# Two Helices on an ATPase Face: What Makes a Binder Better Here?

The target is an AAA family ATPase from Campylobacter helveticus, and the sequence shown may be one domain of it. Both the structures and the effects on binding are computed, not measured, and any of them could be wrong.

Target sequence: MIFIIGGESHTGKSLLAQNLLRKTSFPYLSLDLIKMGFVKLKNPPFKVDEDEKIANFFAPFLNNFIQSALENQQNYIIEGVYLRPKKLQKWLKNDECKILFFYFFLRRILNKIMR

Starting binder, a 70-residue minibinder: PELTEEEYRELARYFARNVRVAVPLIRDSGIEPTREEIREQARRFVSDFLPELSSEQVERIVELVMERLA

Here is the predicted structure of the unmutated complex.
Amino acid sequence: MIFIIGGESHTGKSLLAQNLLRKTSFPYLSLDLIKMGFVKLKNPPFKVDEDEKIANFFAPFLNNFIQSALENQQNYIIEGVYLRPKKLQKWLKNDECKILFFYFFLRRILNKIMR
Amino acid sequence: PELTEEEYRELARYFARNVRVAVPLIRDSGIEPTREEIREQARRFVSDFLPELSSEQVERIVELVMERLA
């Protein structure tokens, strides 16, 4: 089972992902952390602020990662802002993938937190 | 692109399956989502994942998603 958690920044997406982590205890894959791992290499494939280049780099990597994880019956939570819907279309049909994109429920969550 | 009625129902099934998982997570944060909030989430989700569809086609899928969640 793979959970793919995306959507807009500033939406409390990470809070909902943490709720899922608490419920499942699945390994949590933060794309922000993986990005920083690449940026700190001797010859990085992208700079830290090249959002589209980062997303394009991650797309084939994530599709191969998800395919391999499912073939090995592994569980993951994958969360980040470099997830592009067009590049994830094929996973909509897979019963072992759950795609969770958040857009506006998070304004009410953010207001609750900010109080 | 043209879609058959069966294709509309199939797509709605895939999207509803994912939306149905998201609602309990939102509740666990202490917020009960309204039906209108769920519909808008589903609309943006369908539109983002199927950018080739018209607004009319998206709304038709969203209506079927909301029926499956009822």
């Amino acid at each position: 089972m793979i959970f793919i958690i995306g959507g807009e920044s500033h939406t409390g997406k990470s809070l909902l992902a943490q709720n899922l982590l608490r419920k499942t205890s699945f390994p949590y894959l933060s794309l922000d952390l993986i990005k920083m791992g690449f940026v700190k290499l001797k010859n990085p494939p992208f700079k830290v602020d090249e959002d589209e280049k980062i997303a394009n780099f991650f797309a084939p990597f994530l599709n191969n990662f998800i395919q391999s994880a499912l073939e090995n019956q592994q569980n993951y939570i994958i969360e980040g802002v470099y997830l592009r819907p067009k590049k994830l279309q094929k996973w909509l049909k897979n019963d072992e993938c759950k795609i969770l994109f958040f857009y506006f429920f998070l304004r009410r969550i953010l207001n609750k937190i900010m109080r | 692109p043209e879609l058959t009625e069966e294709e509309y129902r199939e797509l709605a099934r895939y999207f509803a399956r994912n939306v149905r998982v998201a609602v309990p997570l939102i509740r666990d944060s202490g917020i009960e989502p309204t039906r209108e909030e769920i519909r808008e989430q589903a609309r943006r989700f369908v539109s983002d994942f199927l950018p080739e569809l018209s607004s009319e086609q998206v709304e038709r899928i969203v209506e079927l998603v909301m029926e499956r969640l009822a």

How does the starting design sit? Two of its helices lie against the target. On helix 1, binder Val21, Ala22 and Ile26 meet a largely nonpolar surface that includes the target's Leu100, Phe102 and Phe105. Binder Arg17 pairs with the target's Asp95, and binder Asp28 with its Lys23. A loop places binder Ile31 and Pro33 near the target's Arg108, Ile109 and Phe105. On helix 2, binder Glu37 pairs with the target's Arg108, while binder Phe45 and Phe49 rest among the target's Pro85, Leu88, Leu92, Ile99 and Phe101. This design is the first baseline.

## Along both helices

What happens at the end of helix 1 with S29N? Binder Ser29 makes only glancing contact with the target's Leu15, Leu16, Asn19, Ile109 and Lys112. The calculation disfavors the change, and the baseline stays. Asn29 now rests on the target's Ile113, and binder Arg44 gains a salt bridge to the target's Glu8. Nothing in these contacts explains the loss.

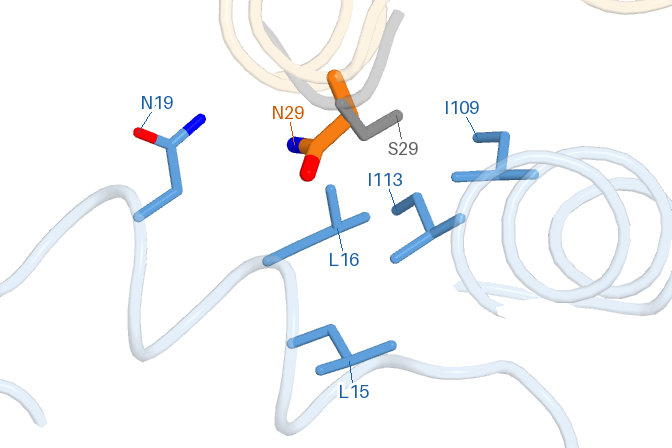
Close-up of S29N, with the old side chain gray, the new one orange and the target's Leu15, Leu16, Asn19, Ile109 and Ile113 blue. Only one of the repeated predictions is pictured each time, with dashes for its possible hydrogen bonds; a bond that most other predictions lack is treated as absent in the text.

Can an aromatic ring on helix 2 take a hydroxyl, as in F49Y? Binder Phe49 packs against the target's Pro85, Leu88, Leu92, Ile99 and Phe101, and its backbone hydrogen-bonds to Gln89. Predicted affinity decreases, so Phe49 remains. Tyr49 keeps most of the packing and adds side-chain hydrogen bonds to the backbone of the target's Leu88 and Leu92, but it loses Phe101. Perhaps the polar hydroxyl sits poorly in such nonpolar surroundings.

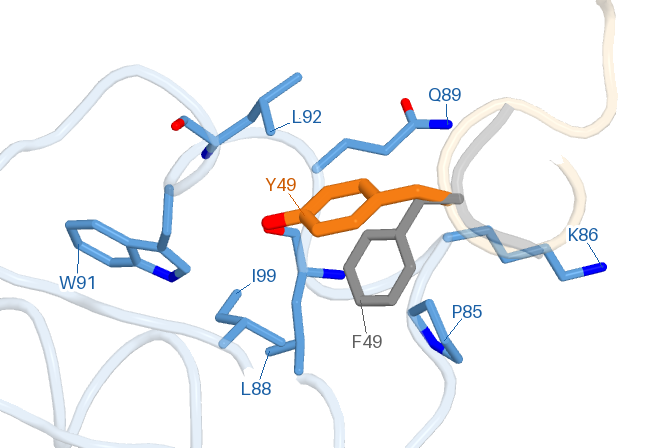
Close-up of F49Y, with the target's Pro85, Lys86, Leu88, Gln89, Trp91, Leu92 and Ile99.

How much rests on one leucine of helix 1? Try L25S. Binder Leu25 packs against the target's Leu20. This variant is strongly disfavored by the calculation and is not carried forward. The model no longer places the binder with confidence, so there are no new contacts to read. A likely reason is that serine, small and polar, gives up the nonpolar contact.

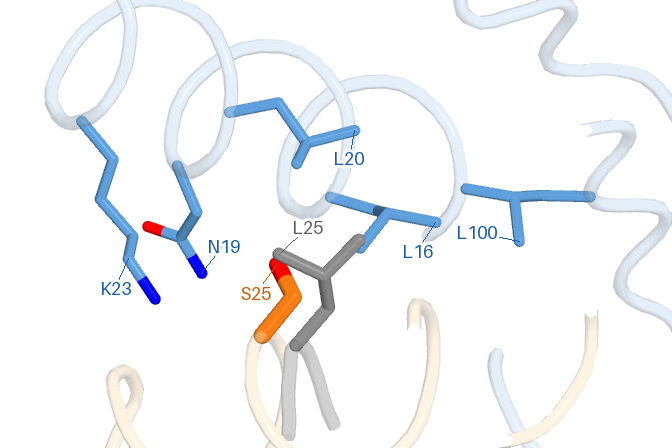
Close-up of L25S, with the target's Leu16, Asn19, Leu20, Lys23 and Leu100.

Is a longer side chain with the same amide group just as good in N18Q? Binder Asn18, in the middle of helix 1, packs on the target's Ile99, and its side chain hydrogen-bonds to that residue's backbone. The longer version is disfavored, and Asn18 stays. Gln18 bonds instead to the backbone of the target's Phe101 and packs on Leu100 and Phe102, while the binder as a whole settles into a different pose. The extra length may not suit the original arrangement.

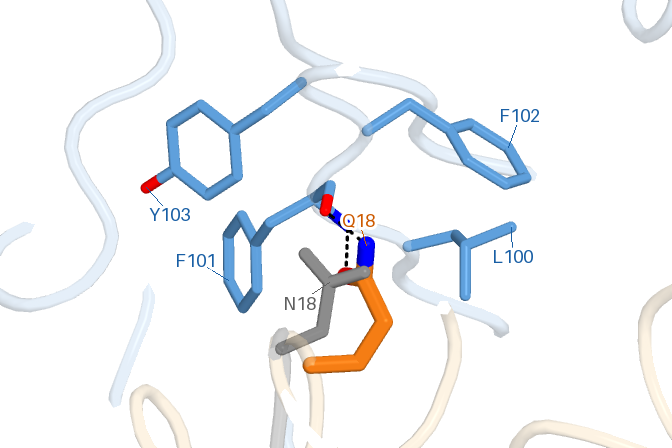
Close-up of N18Q, with the old binder laid onto the new pose and the target's Leu100, Phe101, Phe102 and Tyr103.

## The end of helix 2 and the middle of helix 1

Just past helix 2, what does a bulkier nonpolar residue do in L50F? Binder Leu50 only grazes the target's Gln89. Here predicted affinity increases, and Phe50 joins the baseline. The new ring packs on both Gln89 and Leu92 of the target. Its larger nonpolar surface probably helps by covering more of the target.

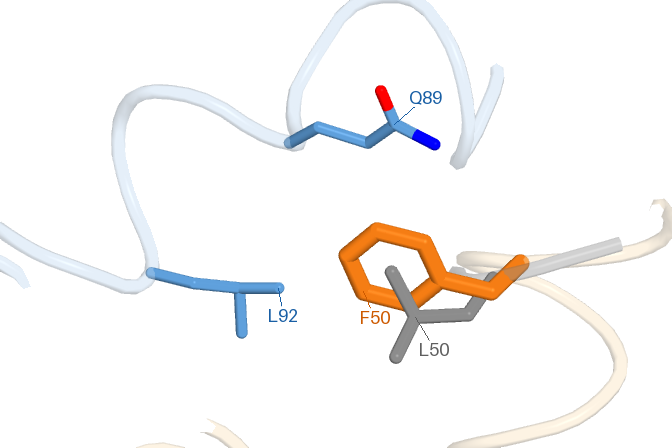
Close-up of L50F, with the target's Gln89 and Leu92.

Does an acidic residue near the end of helix 2 need its charge? D48V asks. Binder Asp48 packs on the target's Pro85 and Tyr103 and hydrogen-bonds to Tyr103. The calculation disfavors valine, so Asp48 is kept. Val48 still touches both target residues, but it cannot form a side-chain hydrogen bond. That missing bond is a plausible cause, although binder Gln41 also loses its packing on Tyr103.

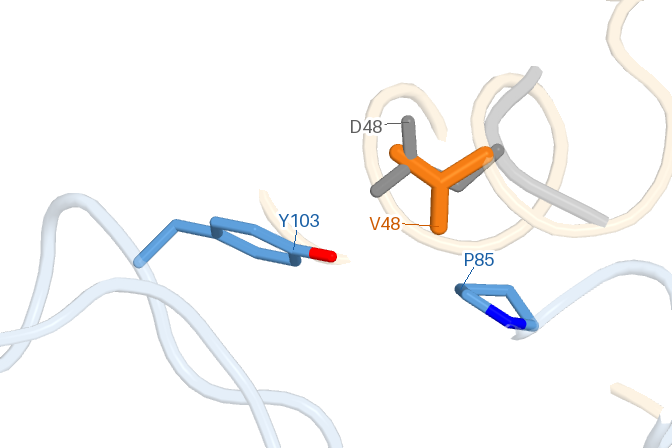
Close-up of D48V, with the target's Pro85 and Tyr103.

Back on helix 1, could a purely nonpolar side chain serve in N18I? The baseline's Asn18 still packs on the target's Ile99 and bonds to its backbone. The answer is a large predicted loss, and the change is dropped. Ile18 has only slight contact with the target's Ile99 and Leu100, and binder Phe49 loses Leu88 and Phe101. Isoleucine's side chain cannot hydrogen-bond, which probably matters here.

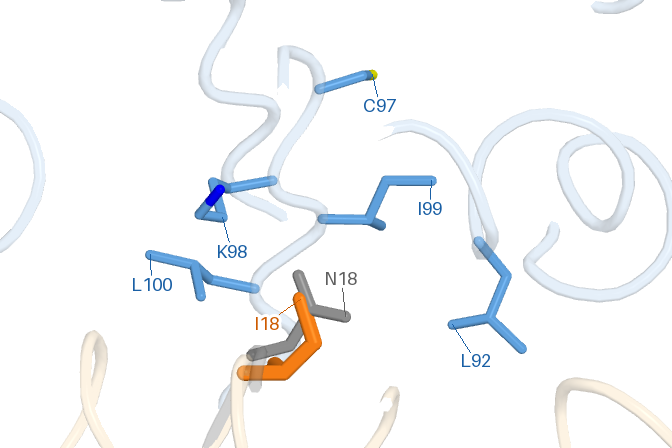
Close-up of N18I, with the target's Leu92, Cys97, Lys98, Ile99 and Leu100.

What if a helix 2 ring gives way to a smaller nonpolar side chain, as in F45L? Binder Phe45 packs on the target's Ile99 and Phe101. Predicted affinity decreases, and the baseline keeps its phenylalanine. Leu45 holds on to Phe101 but not Ile99, and binder Gln41 loses its hydrogen bond to the backbone of the target's Tyr103. The smaller side chain may simply cover less of the surface.

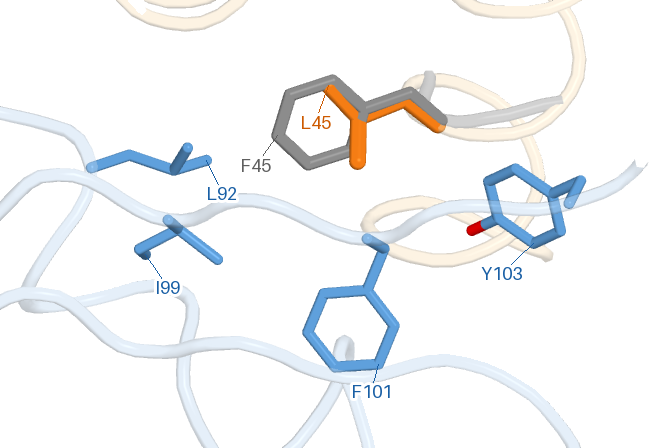
Close-up of F45L, with the target's Leu92, Ile99, Phe101 and Tyr103.

If valine is one test of position 48, what does a large aromatic ring do there in D48Y? Binder Asp48 again starts with packing on the target's Pro85 and Tyr103 and a hydrogen bond to Tyr103. This variant is disfavored by a wide margin, and Asp48 stays. Tyr48 touches the same two target residues without the hydrogen bond, while binder Phe45 loses Ile99 and binder Phe49 loses Phe101. As with valine, the lost bond is a likely part of the cause, and the ring's bulk may add to it.

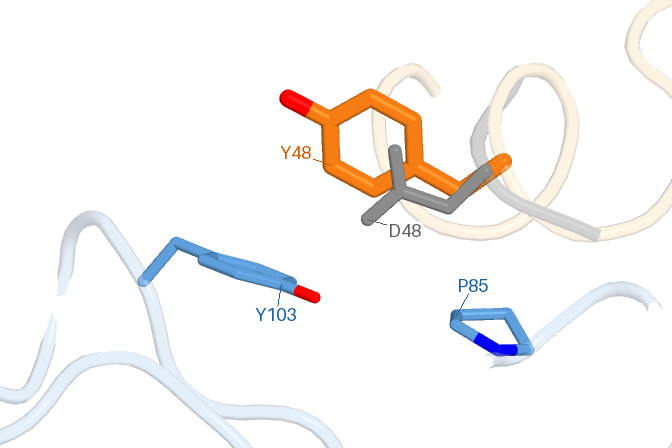
Close-up of D48Y, with the target's Pro85 and Tyr103.

And would a big ring at position 18 make up in packing what it lacks in hydrogen bonding? N18W replaces the asparagine that packs on the target's Ile99 and bonds to its backbone. The calculation disfavors it, and Asn18 remains. Trp18 packs on the target's Leu100 and Phe102, yet the bond to Ile99 is gone. The wider packing does not seem to repay that loss.

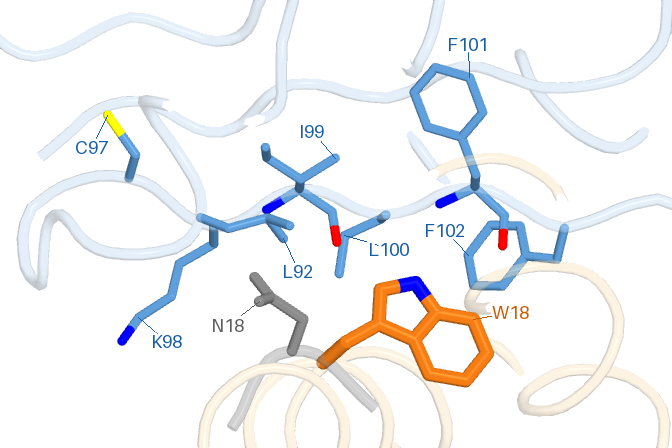
Close-up of N18W, with the target's Leu92, Cys97, Lys98, Ile99, Leu100, Phe101 and Phe102.

## The target's strand edge and the outer contacts

On helix 2, what does a shorter amide side chain do in Q41N? Binder Gln41 packs on the target's Tyr103, Phe104 and Phe105, and its side chain hydrogen-bonds to the backbone of Tyr103. The change is favored by the calculation, and Asn41 enters the baseline beside Phe50. It keeps all of those contacts and adds a hydrogen bond to the backbone of the target's Phe101. That extra bond is a reasonable explanation, though binder Leu25 also gains packing on Leu16 and Asn19.

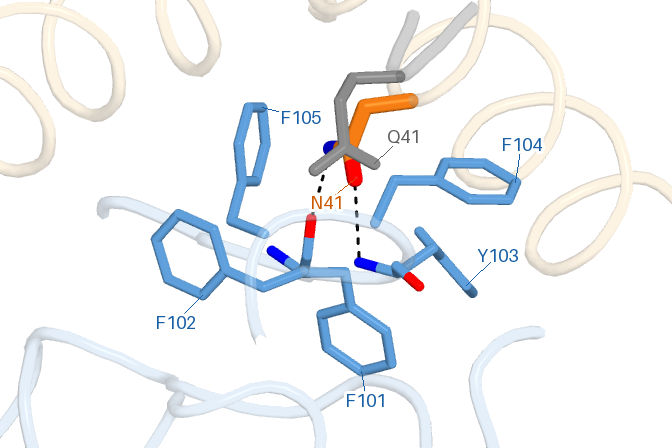
Close-up of Q41N, with the target's Phe101, Phe102, Tyr103, Phe104 and Phe105.

Does the ring near the start of helix 1 earn its place? Y14L removes it. Binder Tyr14 packs on the target's Leu92 and Lys93. Predicted affinity hardly moves, and the baseline stays as it is. Leu14 keeps Lys93 and gives up Leu92, which suggests that this contact adds little.

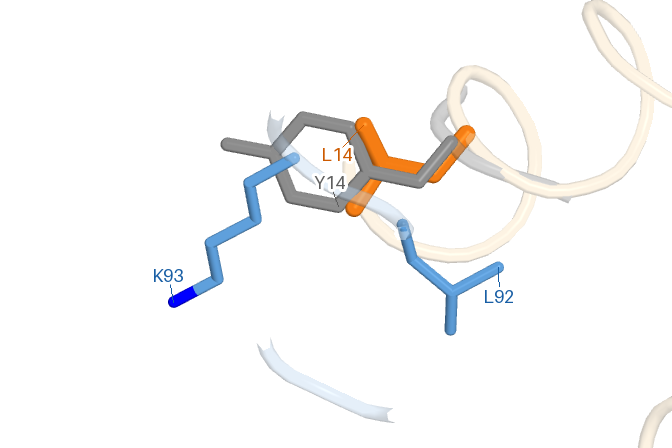
Close-up of Y14L, with the target's Leu92 and Lys93.

Would a polar side chain larger than serine be accepted at position 25, as L25N proposes? In the current baseline, binder Leu25 packs on the target's Leu16, Asn19 and Leu20. The calculation strongly disfavors the variant, and Leu25 remains. Once more the model offers no trustworthy placement for the binder. Asparagine's polarity is the likely problem, since this position mostly faces leucines.

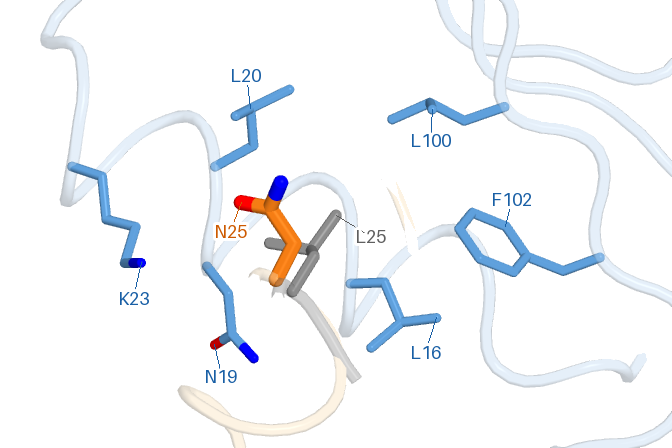
Close-up of L25N, with the variant laid onto the earlier design's pose and the target's Leu16, Asn19, Leu20, Lys23, Leu100 and Phe102.

Farther along helix 2, is a salt bridge worth keeping? R44N takes one away. Binder Arg44 pairs with the target's Glu8 and packs on Tyr103. The calculation sees no clear difference, so arginine stays. Asn44 still packs on Tyr103, and its backbone now hydrogen-bonds to that residue. The new bond may offset the lost bridge, or the bridge may count for little.

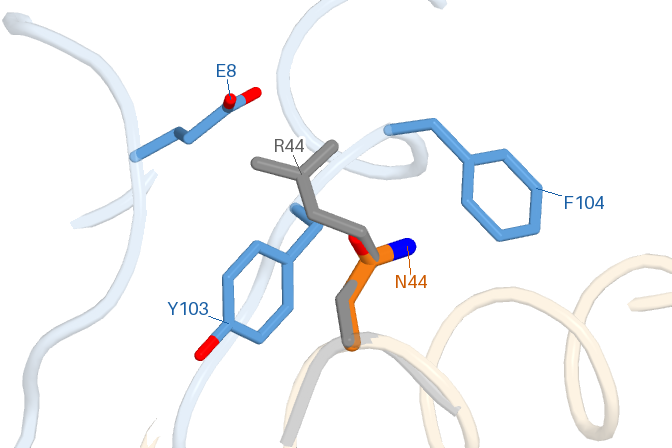
Close-up of R44N, with the target's Glu8, Tyr103 and Phe104.

## The nonpolar contacts and charged edge of the helices

At position 49, what does a flexible, nonaromatic side chain do in F49M? Binder Phe49 packs on the target's Pro85, Leu88, Leu92, Ile99 and Phe101, with a backbone hydrogen bond to Gln89. Predicted affinity increases, and Met49 joins Phe50 and Asn41 in the baseline. Met49 keeps the backbone bond and packs on Pro85, Gln89, Leu92 and Ile99, but no longer on Leu88 or Phe101. Methionine stays nonpolar, unlike tyrosine, yet the contacts do not show why it should beat phenylalanine. A new salt bridge from binder Glu10 to the target's Lys93 also appeared with tyrosine, so it is a weak explanation.

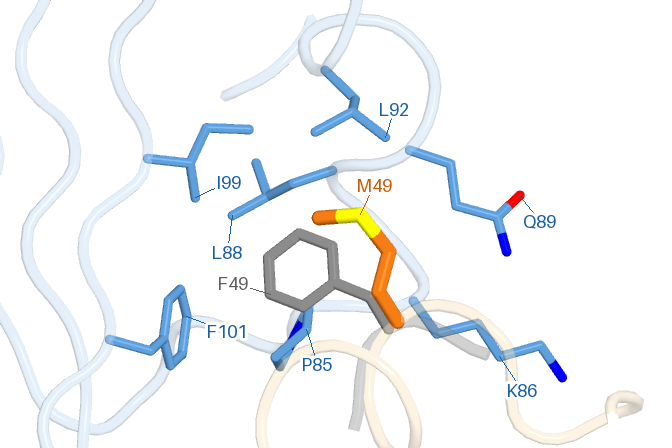
Close-up of F49M, with the target's Pro85, Lys86, Leu88, Gln89, Leu92, Ile99 and Phe101.

How closely must helix 1 fill the space around position 26? I26V trims it slightly. Binder Ile26 packs on the target's Leu16, Phe102, Phe105 and Leu106. The result is about even, and Ile26 stays. Val26 loses only Leu106, although binder Ser29 also drops a hydrogen bond to the target's Asn19. Both side chains are nonpolar, which may be what matters most.

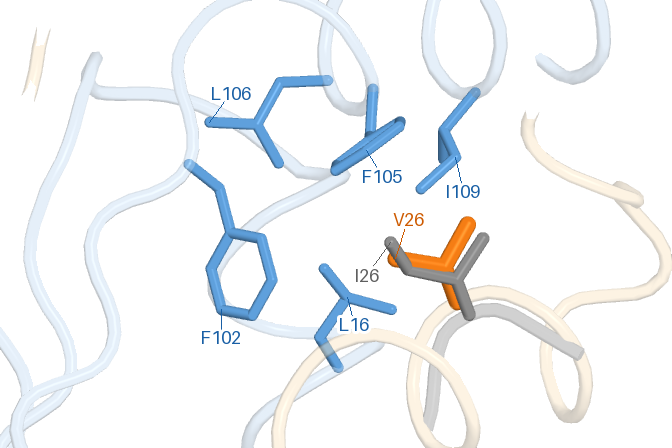
Close-up of I26V, with the target's Leu16, Phe102, Phe105, Leu106 and Ile109.

Can an acid be shortened and still do its job, as in E37D? Binder Glu37 packs on the target's Phe105 and forms a salt bridge with Arg108. Predicted affinity is essentially unchanged, and Glu37 is retained. Asp37 makes the same packing contact and the same salt bridge, presumably because it carries the same negative charge.

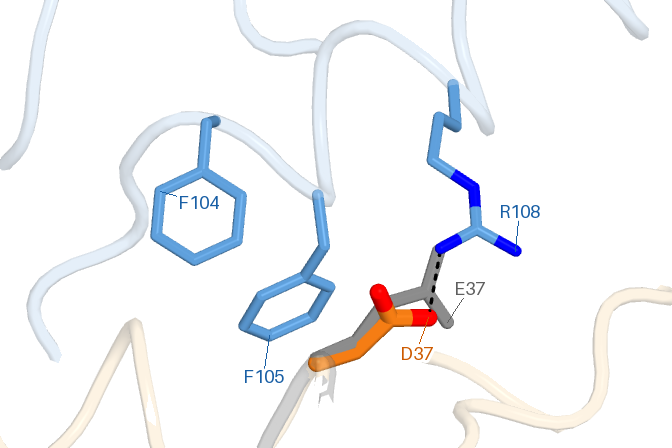
Close-up of E37D, with the target's Phe104, Phe105 and Arg108.

What if the charge is reversed instead, one turn along, in E40R? Binder Glu40 packs on the target's Phe104 and has no salt bridge. The calculation again finds little to separate the two, and glutamate stays. Arg40 packs on Phe104 as well. With no charged partner in contact, the sign of the charge may matter little.

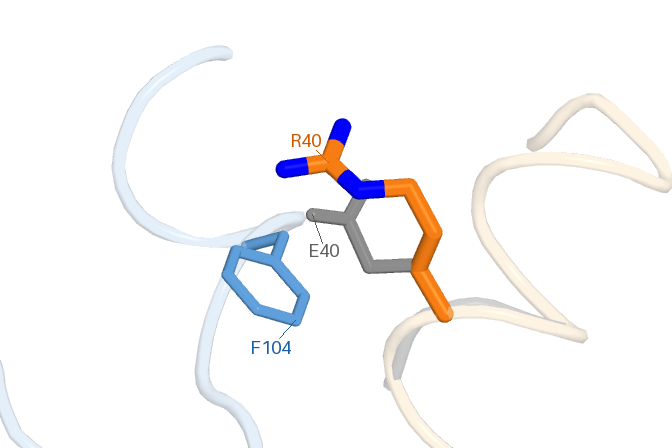
Close-up of E40R, with the target's Phe104.

Does a branched side chain suit position 45 in F45I? Binder Phe45 now packs on the target's Pro85, Ile99 and Phe101. The variant comes out level with the baseline, which remains unchanged. Ile45 keeps Phe101, gains Tyr103 and loses Pro85 and Ile99. The new contact may partly make up for the lost ones.

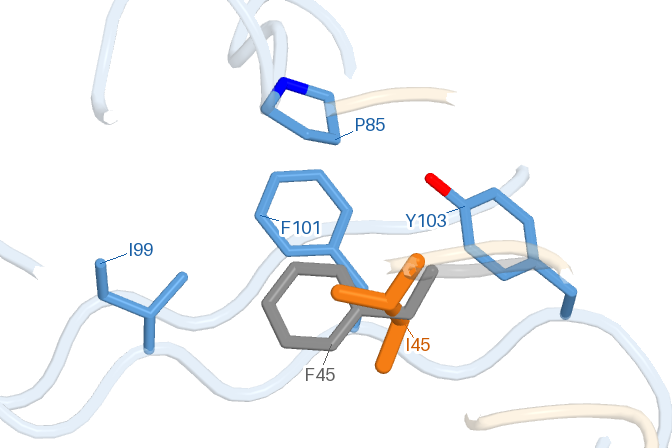
Close-up of F45I, with the target's Pro85, Ile99, Phe101 and Tyr103.

## The design that stands at the end

The overall best is the baseline carrying L50F + Q41N + F49M. Its predicted advantage over the starting design is large, and the model places it with confidence.

Best design: PELTEEEYRELARYFARNVRVAVPLIRDSGIEPTREEIRENARRFVSDMFPELSSEQVERIVELVMERLA

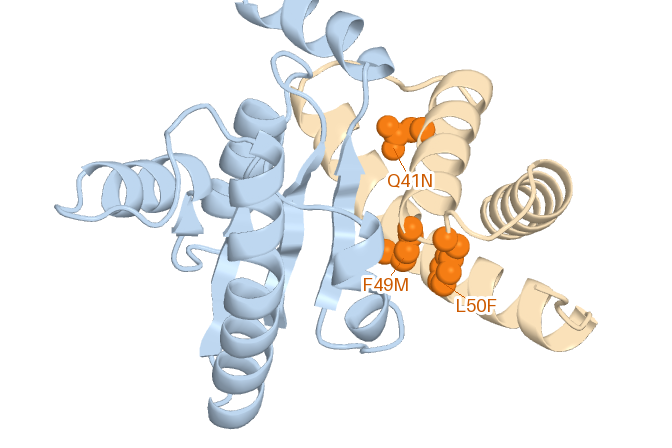
The whole final complex, target pale blue and binder pale orange, with the side chains that differ from the start as orange spheres.

## What this target wants from a binder

The predictions favor a nonpolar side chain at binder position 25, against the target's Leu20 and its neighbors. Serine and asparagine both fare very badly there. At position 18 they favor asparagine, whose side chain bonds to the backbone of the target's Ile99. Glutamine, isoleucine and tryptophan all lose that bond, and all are disfavored.

On helix 2, aspartate at position 48 keeps a hydrogen bond to the target's Tyr103 that neither valine nor tyrosine replaces. Asparagine at 41 reaches the backbone of both Phe101 and Tyr103. Position 49 prefers a nonpolar side chain, with methionine ahead of phenylalanine and tyrosine behind it, though the methionine and tyrosine were tried in different baselines. Phenylalanine at 50 adds useful cover over Gln89 and Leu92.

Position 45 calls for more caution. Leucine is disfavored in one baseline, while isoleucine matches phenylalanine in a later one, so a nonpolar residue seems sensible but its best shape is unsettled.

Other places look more forgiving. Leucine at 14, valine at 26, aspartate at 37, arginine at 40 and asparagine at 44 change little. At 37, both acids tried keep the salt bridge to Arg108, so the test does not show what losing it would cost. Serine at 29 is better left alone, for reasons the contacts do not reveal.

What should a designer avoid? Above all, polar replacements at 25, and trading the specific hydrogen bonds at 18 and 48 for bulk or nonpolar surface.